# Substitutions in a nanobody against E2 family protein E

The target was E2 family protein E from Burkholderiales.

Target sequence: MGPTDLHVERLREREPDLRLQFLPDGSQLISIPNVALPVGWNKPATEVHLVVPLGYPFAQPDCFWADTDLRLSSGALPQNAALSTPIPHMPSQAALWFSWHLQAWNAARDDLLTWLTVIRQRLGQPV

Starting nanobody, numbered sequentially along the chain: DVQLVESGGGLVQPGGSLRLSCAASESIFRLHSMAWYRQGPGEQRELVAVIQTSGTTNYADSVKGRFTISRDNAKNMVYLLMSNLRPEDTAVYYCNRINGGPWGQGTQVTVSS

All structures and outcomes here came from computation, not experiment.

## Gly101 to Pro

The variant with Gly101 to Pro in CDR3 was predicted to bind less strongly than the starting baseline. The glycine had grazed the target's Asp25, Pro88 and His89. Proline may have restricted the loop's backbone, but no reliable pose emerged to show this.

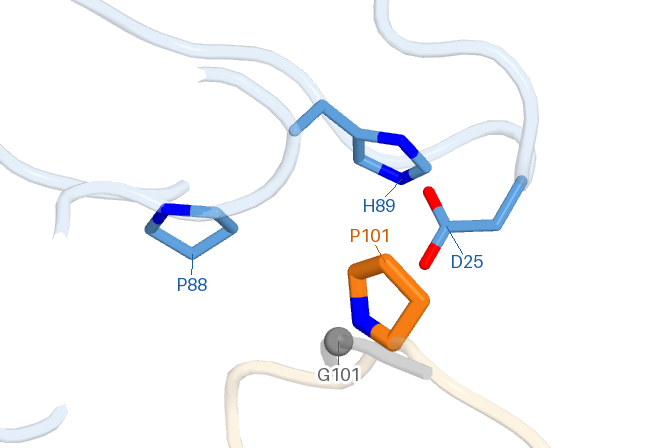
Gly101 to Pro near target Asp25, Pro88 and His89, with the old side chain gray, the new one orange and target residues blue. Only one of the repeated predictions is pictured each time, with dashes for its possible hydrogen bonds; the text counts only contacts that most of the models share.

## Gly101 to Ile

Introducing Gly101 to Ile lowered predicted binding. Again the pose was too uncertain to assign contacts. Taken with proline, this suggested that the position needed glycine's small size or backbone freedom.

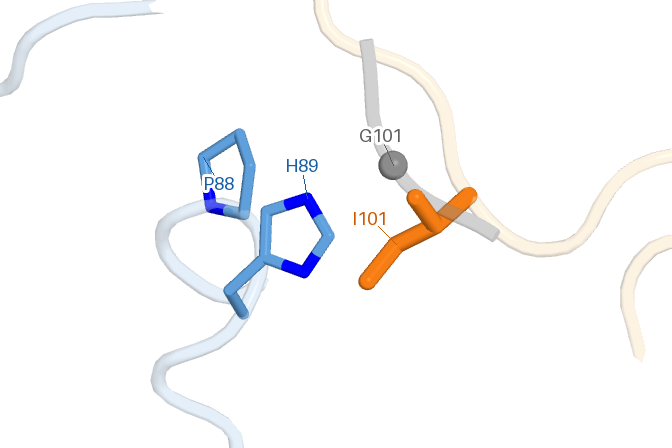
Gly101 to Ile near target Pro88 and His89.

## Ser33 to Arg

The predicted affinity conferred by Ser33 to Arg in CDR1 trailed the baseline by a wide margin. Serine had made a backbone hydrogen bond with the target's Asp62. Despite that nearby acid, arginine gave no trustworthy pose, perhaps because its long side chain lacked room.

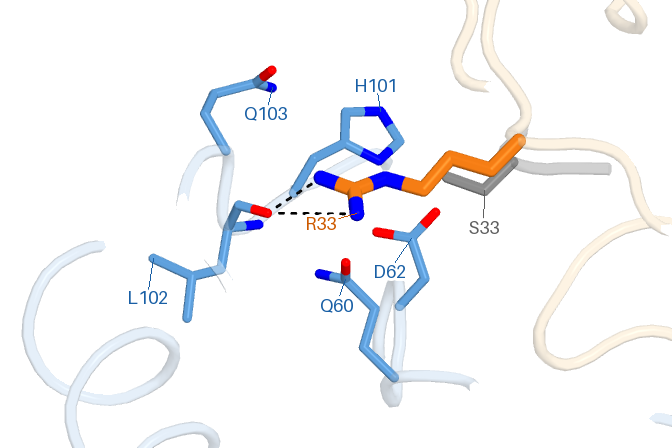
Ser33 to Arg near target Gln60, Asp62, His101, Leu102 and Gln103.

## Thr53 to Tyr

With Thr53 to Tyr in CDR2, modelled affinity was raised relative to the baseline. Threonine had hardly reached the target's His101, whereas tyrosine packed against it. The larger ring plausibly filled a gap, outweighing the loss of packing between binder Leu31 and target Ser99. This design became the baseline.

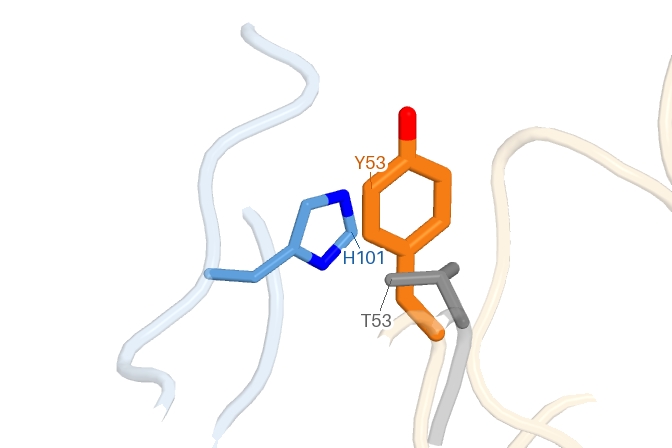
Thr53 to Tyr beside target His101.

## Leu31 to Ile

Leu31 to Ile in CDR1 was predicted to be affinity-lowering. Leucine had packed on the target's Trp97, while isoleucine only brushed target Ser99 and His101. The two are similarly hydrophobic, so the likely problem was shape: isoleucine branches closer to the backbone.

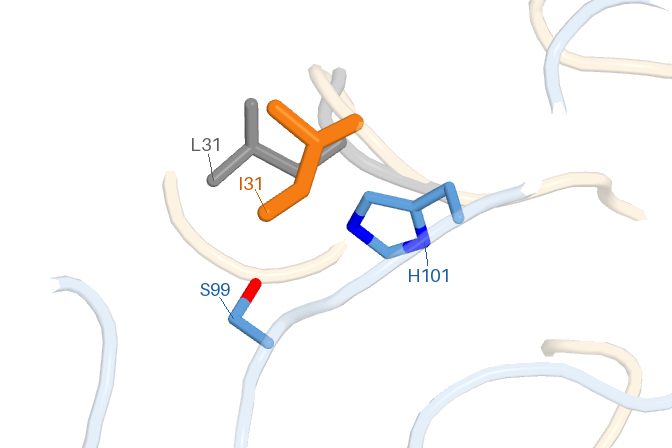
Leu31 to Ile near target Ser99 and His101, with the old binder laid onto the new pose.

## Gly100 to Phe

Set against the baseline, the computed affinity of Gly100 to Phe in CDR3 came out behind. Glycine had lightly touched the target's Asp25 and Pro88, and the new ring packed on target Cys63, Thr85 and Trp97. Binder Tyr37, Tyr53 and Asn99 also gained contacts.

However, binder Leu31 lost target Trp97, Ser33 lost its bond to target Asp62, and Asn99 lost target Trp65. Accommodating the ring seemed to cost more than its packing returned.

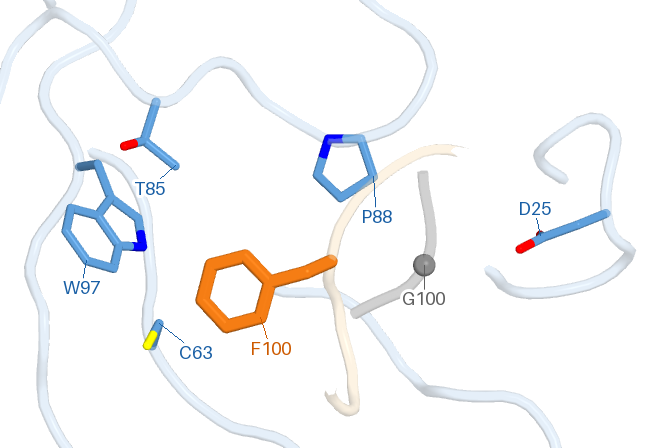
Gly100 to Phe among target Asp25, Cys63, Thr85, Pro88 and Trp97.

## Asn99 to Pro

The variant with Asn99 to Pro in CDR3 was predicted to bind more strongly than the baseline. Asparagine had hydrogen-bonded to the backbone of the target's Asp62 and packed on target Trp65. Proline gave up that bond but packed on Val51, Asp62 and Trp65 together. Its nonpolar ring likely suited this patch and may have stiffened the loop.

Elsewhere, hydrogen bonds formed from binder Leu31's backbone to target His101, from framework Tyr37 to the backbone of target Leu54, and from framework Trp103 to target Asp25. Binder Ser33 lost its bond to Asp62, and Ile98 lost packing on target Ala59 and Asp62. The new baseline carried Tyr53 and Pro99.

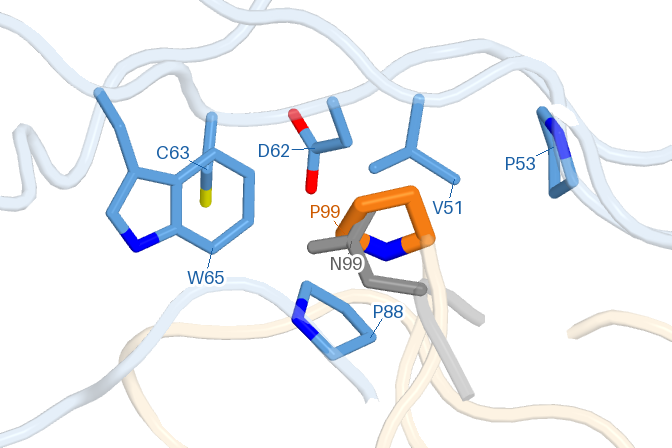
Asn99 to Pro among target Val51, Pro53, Asp62, Cys63, Trp65 and Pro88.

## His32 to Met

Introducing His32 to Met in CDR1 sharply lowered predicted binding. Histidine had packed against the target's Trp97, but methionine merely skimmed target Thr85. A flexible chain was apparently a poor replacement for a flat ring.

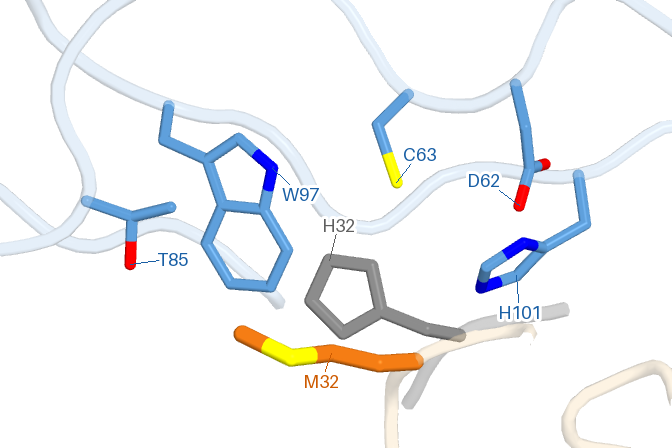
His32 to Met near target Asp62, Cys63, Thr85, Trp97 and His101.

## Arg97 to His

The modelled affinity conferred by Arg97 to His in CDR3 trailed that of the baseline. Arginine had just reached the target's Thr85 and Pro86, and the shorter histidine kept no stable contact. Binder Ile98 actually gained packing on target Pro53 and Ala59, so the contacts did not readily explain the drop.

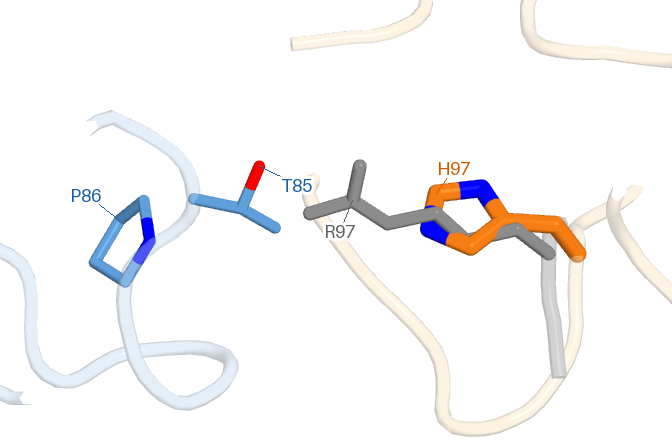
Arg97 to His near target Thr85 and Pro86.

## Ile98 to Asn

With Ile98 to Asn in CDR3, predicted affinity was greatly lowered. Both residues made only light contact, isoleucine with the target's Ala59, Gln60 and Asp62, and asparagine with Pro53, Gln60 and Asp62.

The clearer losses were in the binder's framework: Tyr37 and Trp103 lost their hydrogen bonds, and Leu47 came off target Phe58. Binder Ser33 regained its bond to Asp62 and Pro99 gained packing on target Pro88, without making up the difference. The hydrophobic isoleucine may have helped seat the whole binding face.

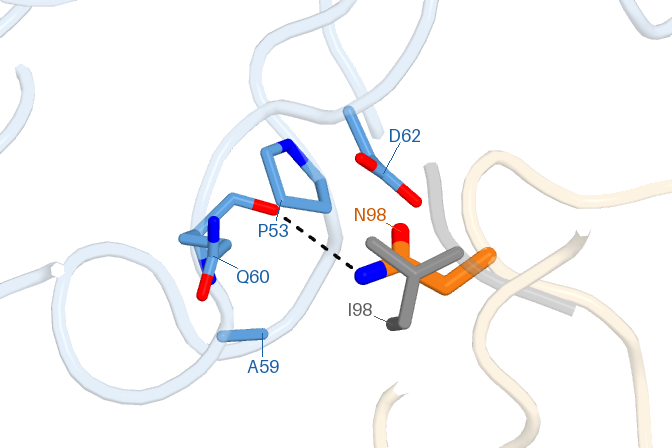
Ile98 to Asn near target Pro53, Ala59, Gln60 and Asp62.

## Gly100 to Pro

Gly100 to Pro was predicted to be roughly affinity-preserving. Proline turned a glancing contact with the target's Pro88 into packing, while binder Ile98 picked up target Pro53 and Pro99 picked up target Cys63. The compact ring seemed to fit, but the added contacts brought no clear gain, and the baseline kept glycine.

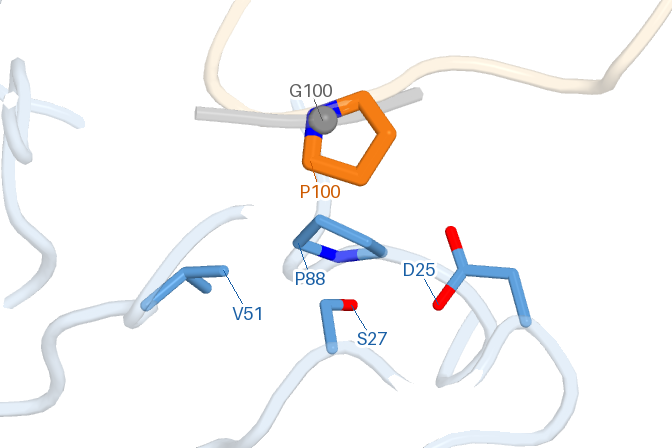
Gly100 to Pro near target Asp25, Ser27, Val51 and Pro88.

## Leu31 to Asn

The computed affinity of the Leu31 to Asn variant came out behind the baseline. Asparagine still packed on the target's Trp97 and added target Ser99, but the backbone hydrogen bond to target His101 disappeared. Binder Ser33 and Ile98 gained contacts too. The missing bond, or a polar amide against tryptophan, may have outweighed these gains.

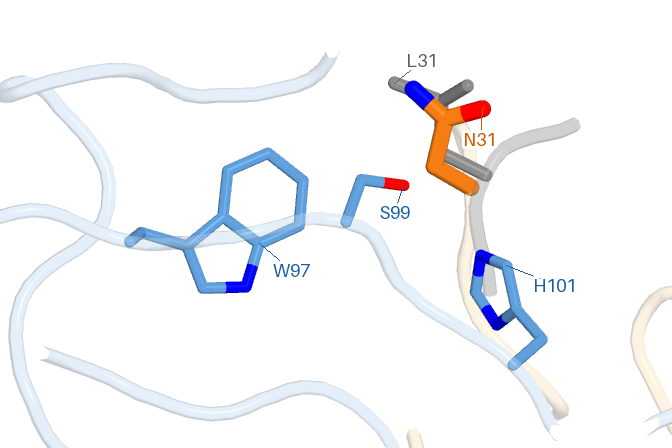
Leu31 to Asn near target Trp97, Ser99 and His101.

## Pro99 to Ser

The Pro99 to Ser variant was expected to bind far less strongly than the baseline. Where proline had packed on the target's Val51, Asp62 and Trp65, serine only grazed those residues and Pro88. Since proline had also beaten asparagine, this site appeared to prefer a rigid, nonpolar ring to a small polar group.

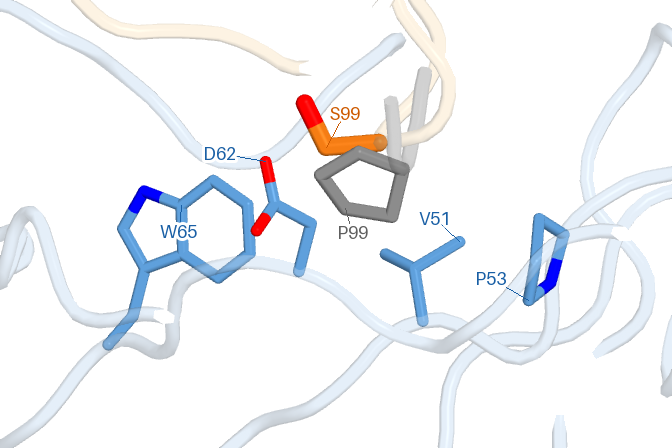
Pro99 to Ser near target Val51, Pro53, Asp62 and Trp65.

## Gly100 to Val

Introducing Gly100 to Val greatly lowered modelled binding. Glycine had brushed the target's Pro88, and valine brushed Asp25, Pro53 and Leu54 as well without packing on any of them. Binder Ile98 gained packing, so lost contacts were no explanation. With proline tolerated and phenylalanine disfavored, the position may have depended on backbone shape, which a beta-branched residue could strain.

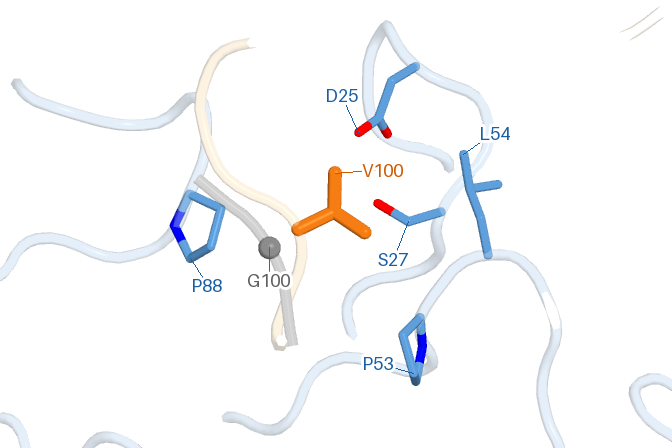
Gly100 to Val among target Asp25, Ser27, Pro53, Leu54 and Pro88.

## Leu31 to Arg

The predicted affinity conferred by Leu31 to Arg fell far short of the baseline. The backbone hydrogen bond to the target's His101 survived, but packing on target Trp97 did not, and extra packing by binder Ile98 and Pro99 failed to compensate. Alongside isoleucine and asparagine, this suggested that both leucine's shape and its nonpolar character mattered.

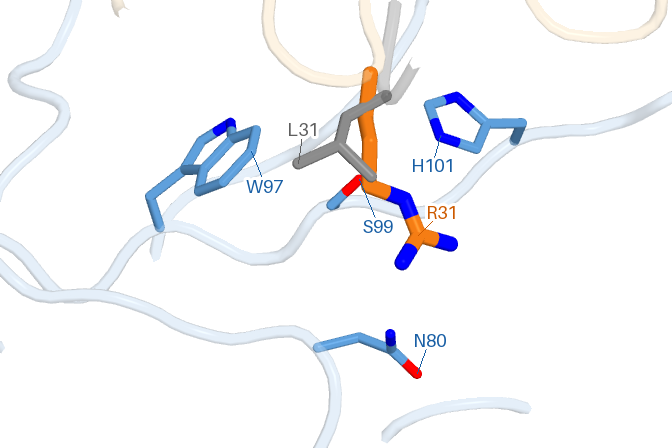
Leu31 to Arg near target Asn80, Trp97, Ser99 and His101.

## Asn58 to Tyr

With Asn58 to Tyr in CDR2, predicted affinity was greatly raised. Asparagine had made only marginal contact with the target's Phe58 in the baseline, whereas tyrosine packed against it, plausibly offering a much better surface for that aromatic ring.

CDR1 contacts shifted as well. Binder His32 left target Trp97 and joined Leu31 in packing on target His101, and binder Ser33 hydrogen-bonded to target Gln60. Some of the gain may have come from this rearrangement. The substitution was kept.

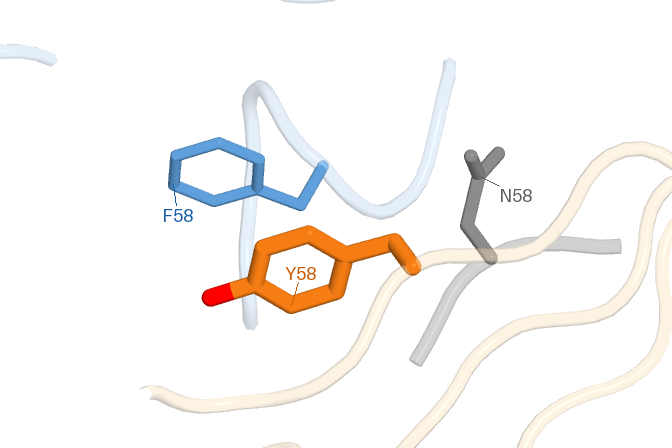
Asn58 to Tyr beside target Phe58.

## The final design and what the target favored

The best design combined Thr53 to Tyr, Asn99 to Pro and Asn58 to Tyr. It had a confidently modelled interface and was predicted to bind far more strongly than the start.

Final sequence: DVQLVESGGGLVQPGGSLRLSCAASESIFRLHSMAWYRQGPGEQRELVAVIQYSGTTYYADSVKGRFTISRDNAKNMVYLLMSNLRPEDTAVYYCNRIPGGPWGQGTQVTVSS

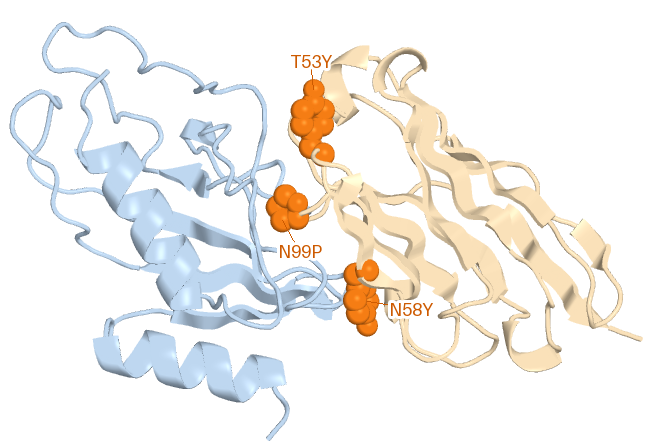
The final complex, with the target pale blue, the binder pale orange and side chains that differ from the start as orange spheres.

The predictions favored nonpolar packing along the target's stretch from Val51 to Asp62. On the binder, that meant aromatic Tyr58 against target Phe58, hydrophobic Ile98 against Ala59 and Gln60, and rigid Pro99 against Val51 and Asp62. Binder Val50 also packed on target Ala59. The framework contributed too: Leu47 covered target Gly55 and Phe58, while Tyr37, Arg45 and Trp103 gathered around target Leu54. Hydrogen bonds joined binder Tyr37 to Leu54's backbone, Trp103 to target Asp25, and Gln52 to the backbone of target Trp105.

In CDR1, the models preferred leucine at 31 and histidine's ring at 32, both finally packed on target His101, and a small serine at 33, bonded to target Gln60. Tyrosine was favored at binder position 53, although its packing on His101 was not among the final contacts.

The predictions argued against small polar residues at binder positions 98 and 99, arginine at 31 or 33, and replacing Arg97 with histidine. They favored glycine at 101 and glycine or proline at 100, where valine and phenylalanine both lowered computed affinity despite reaching more of the target.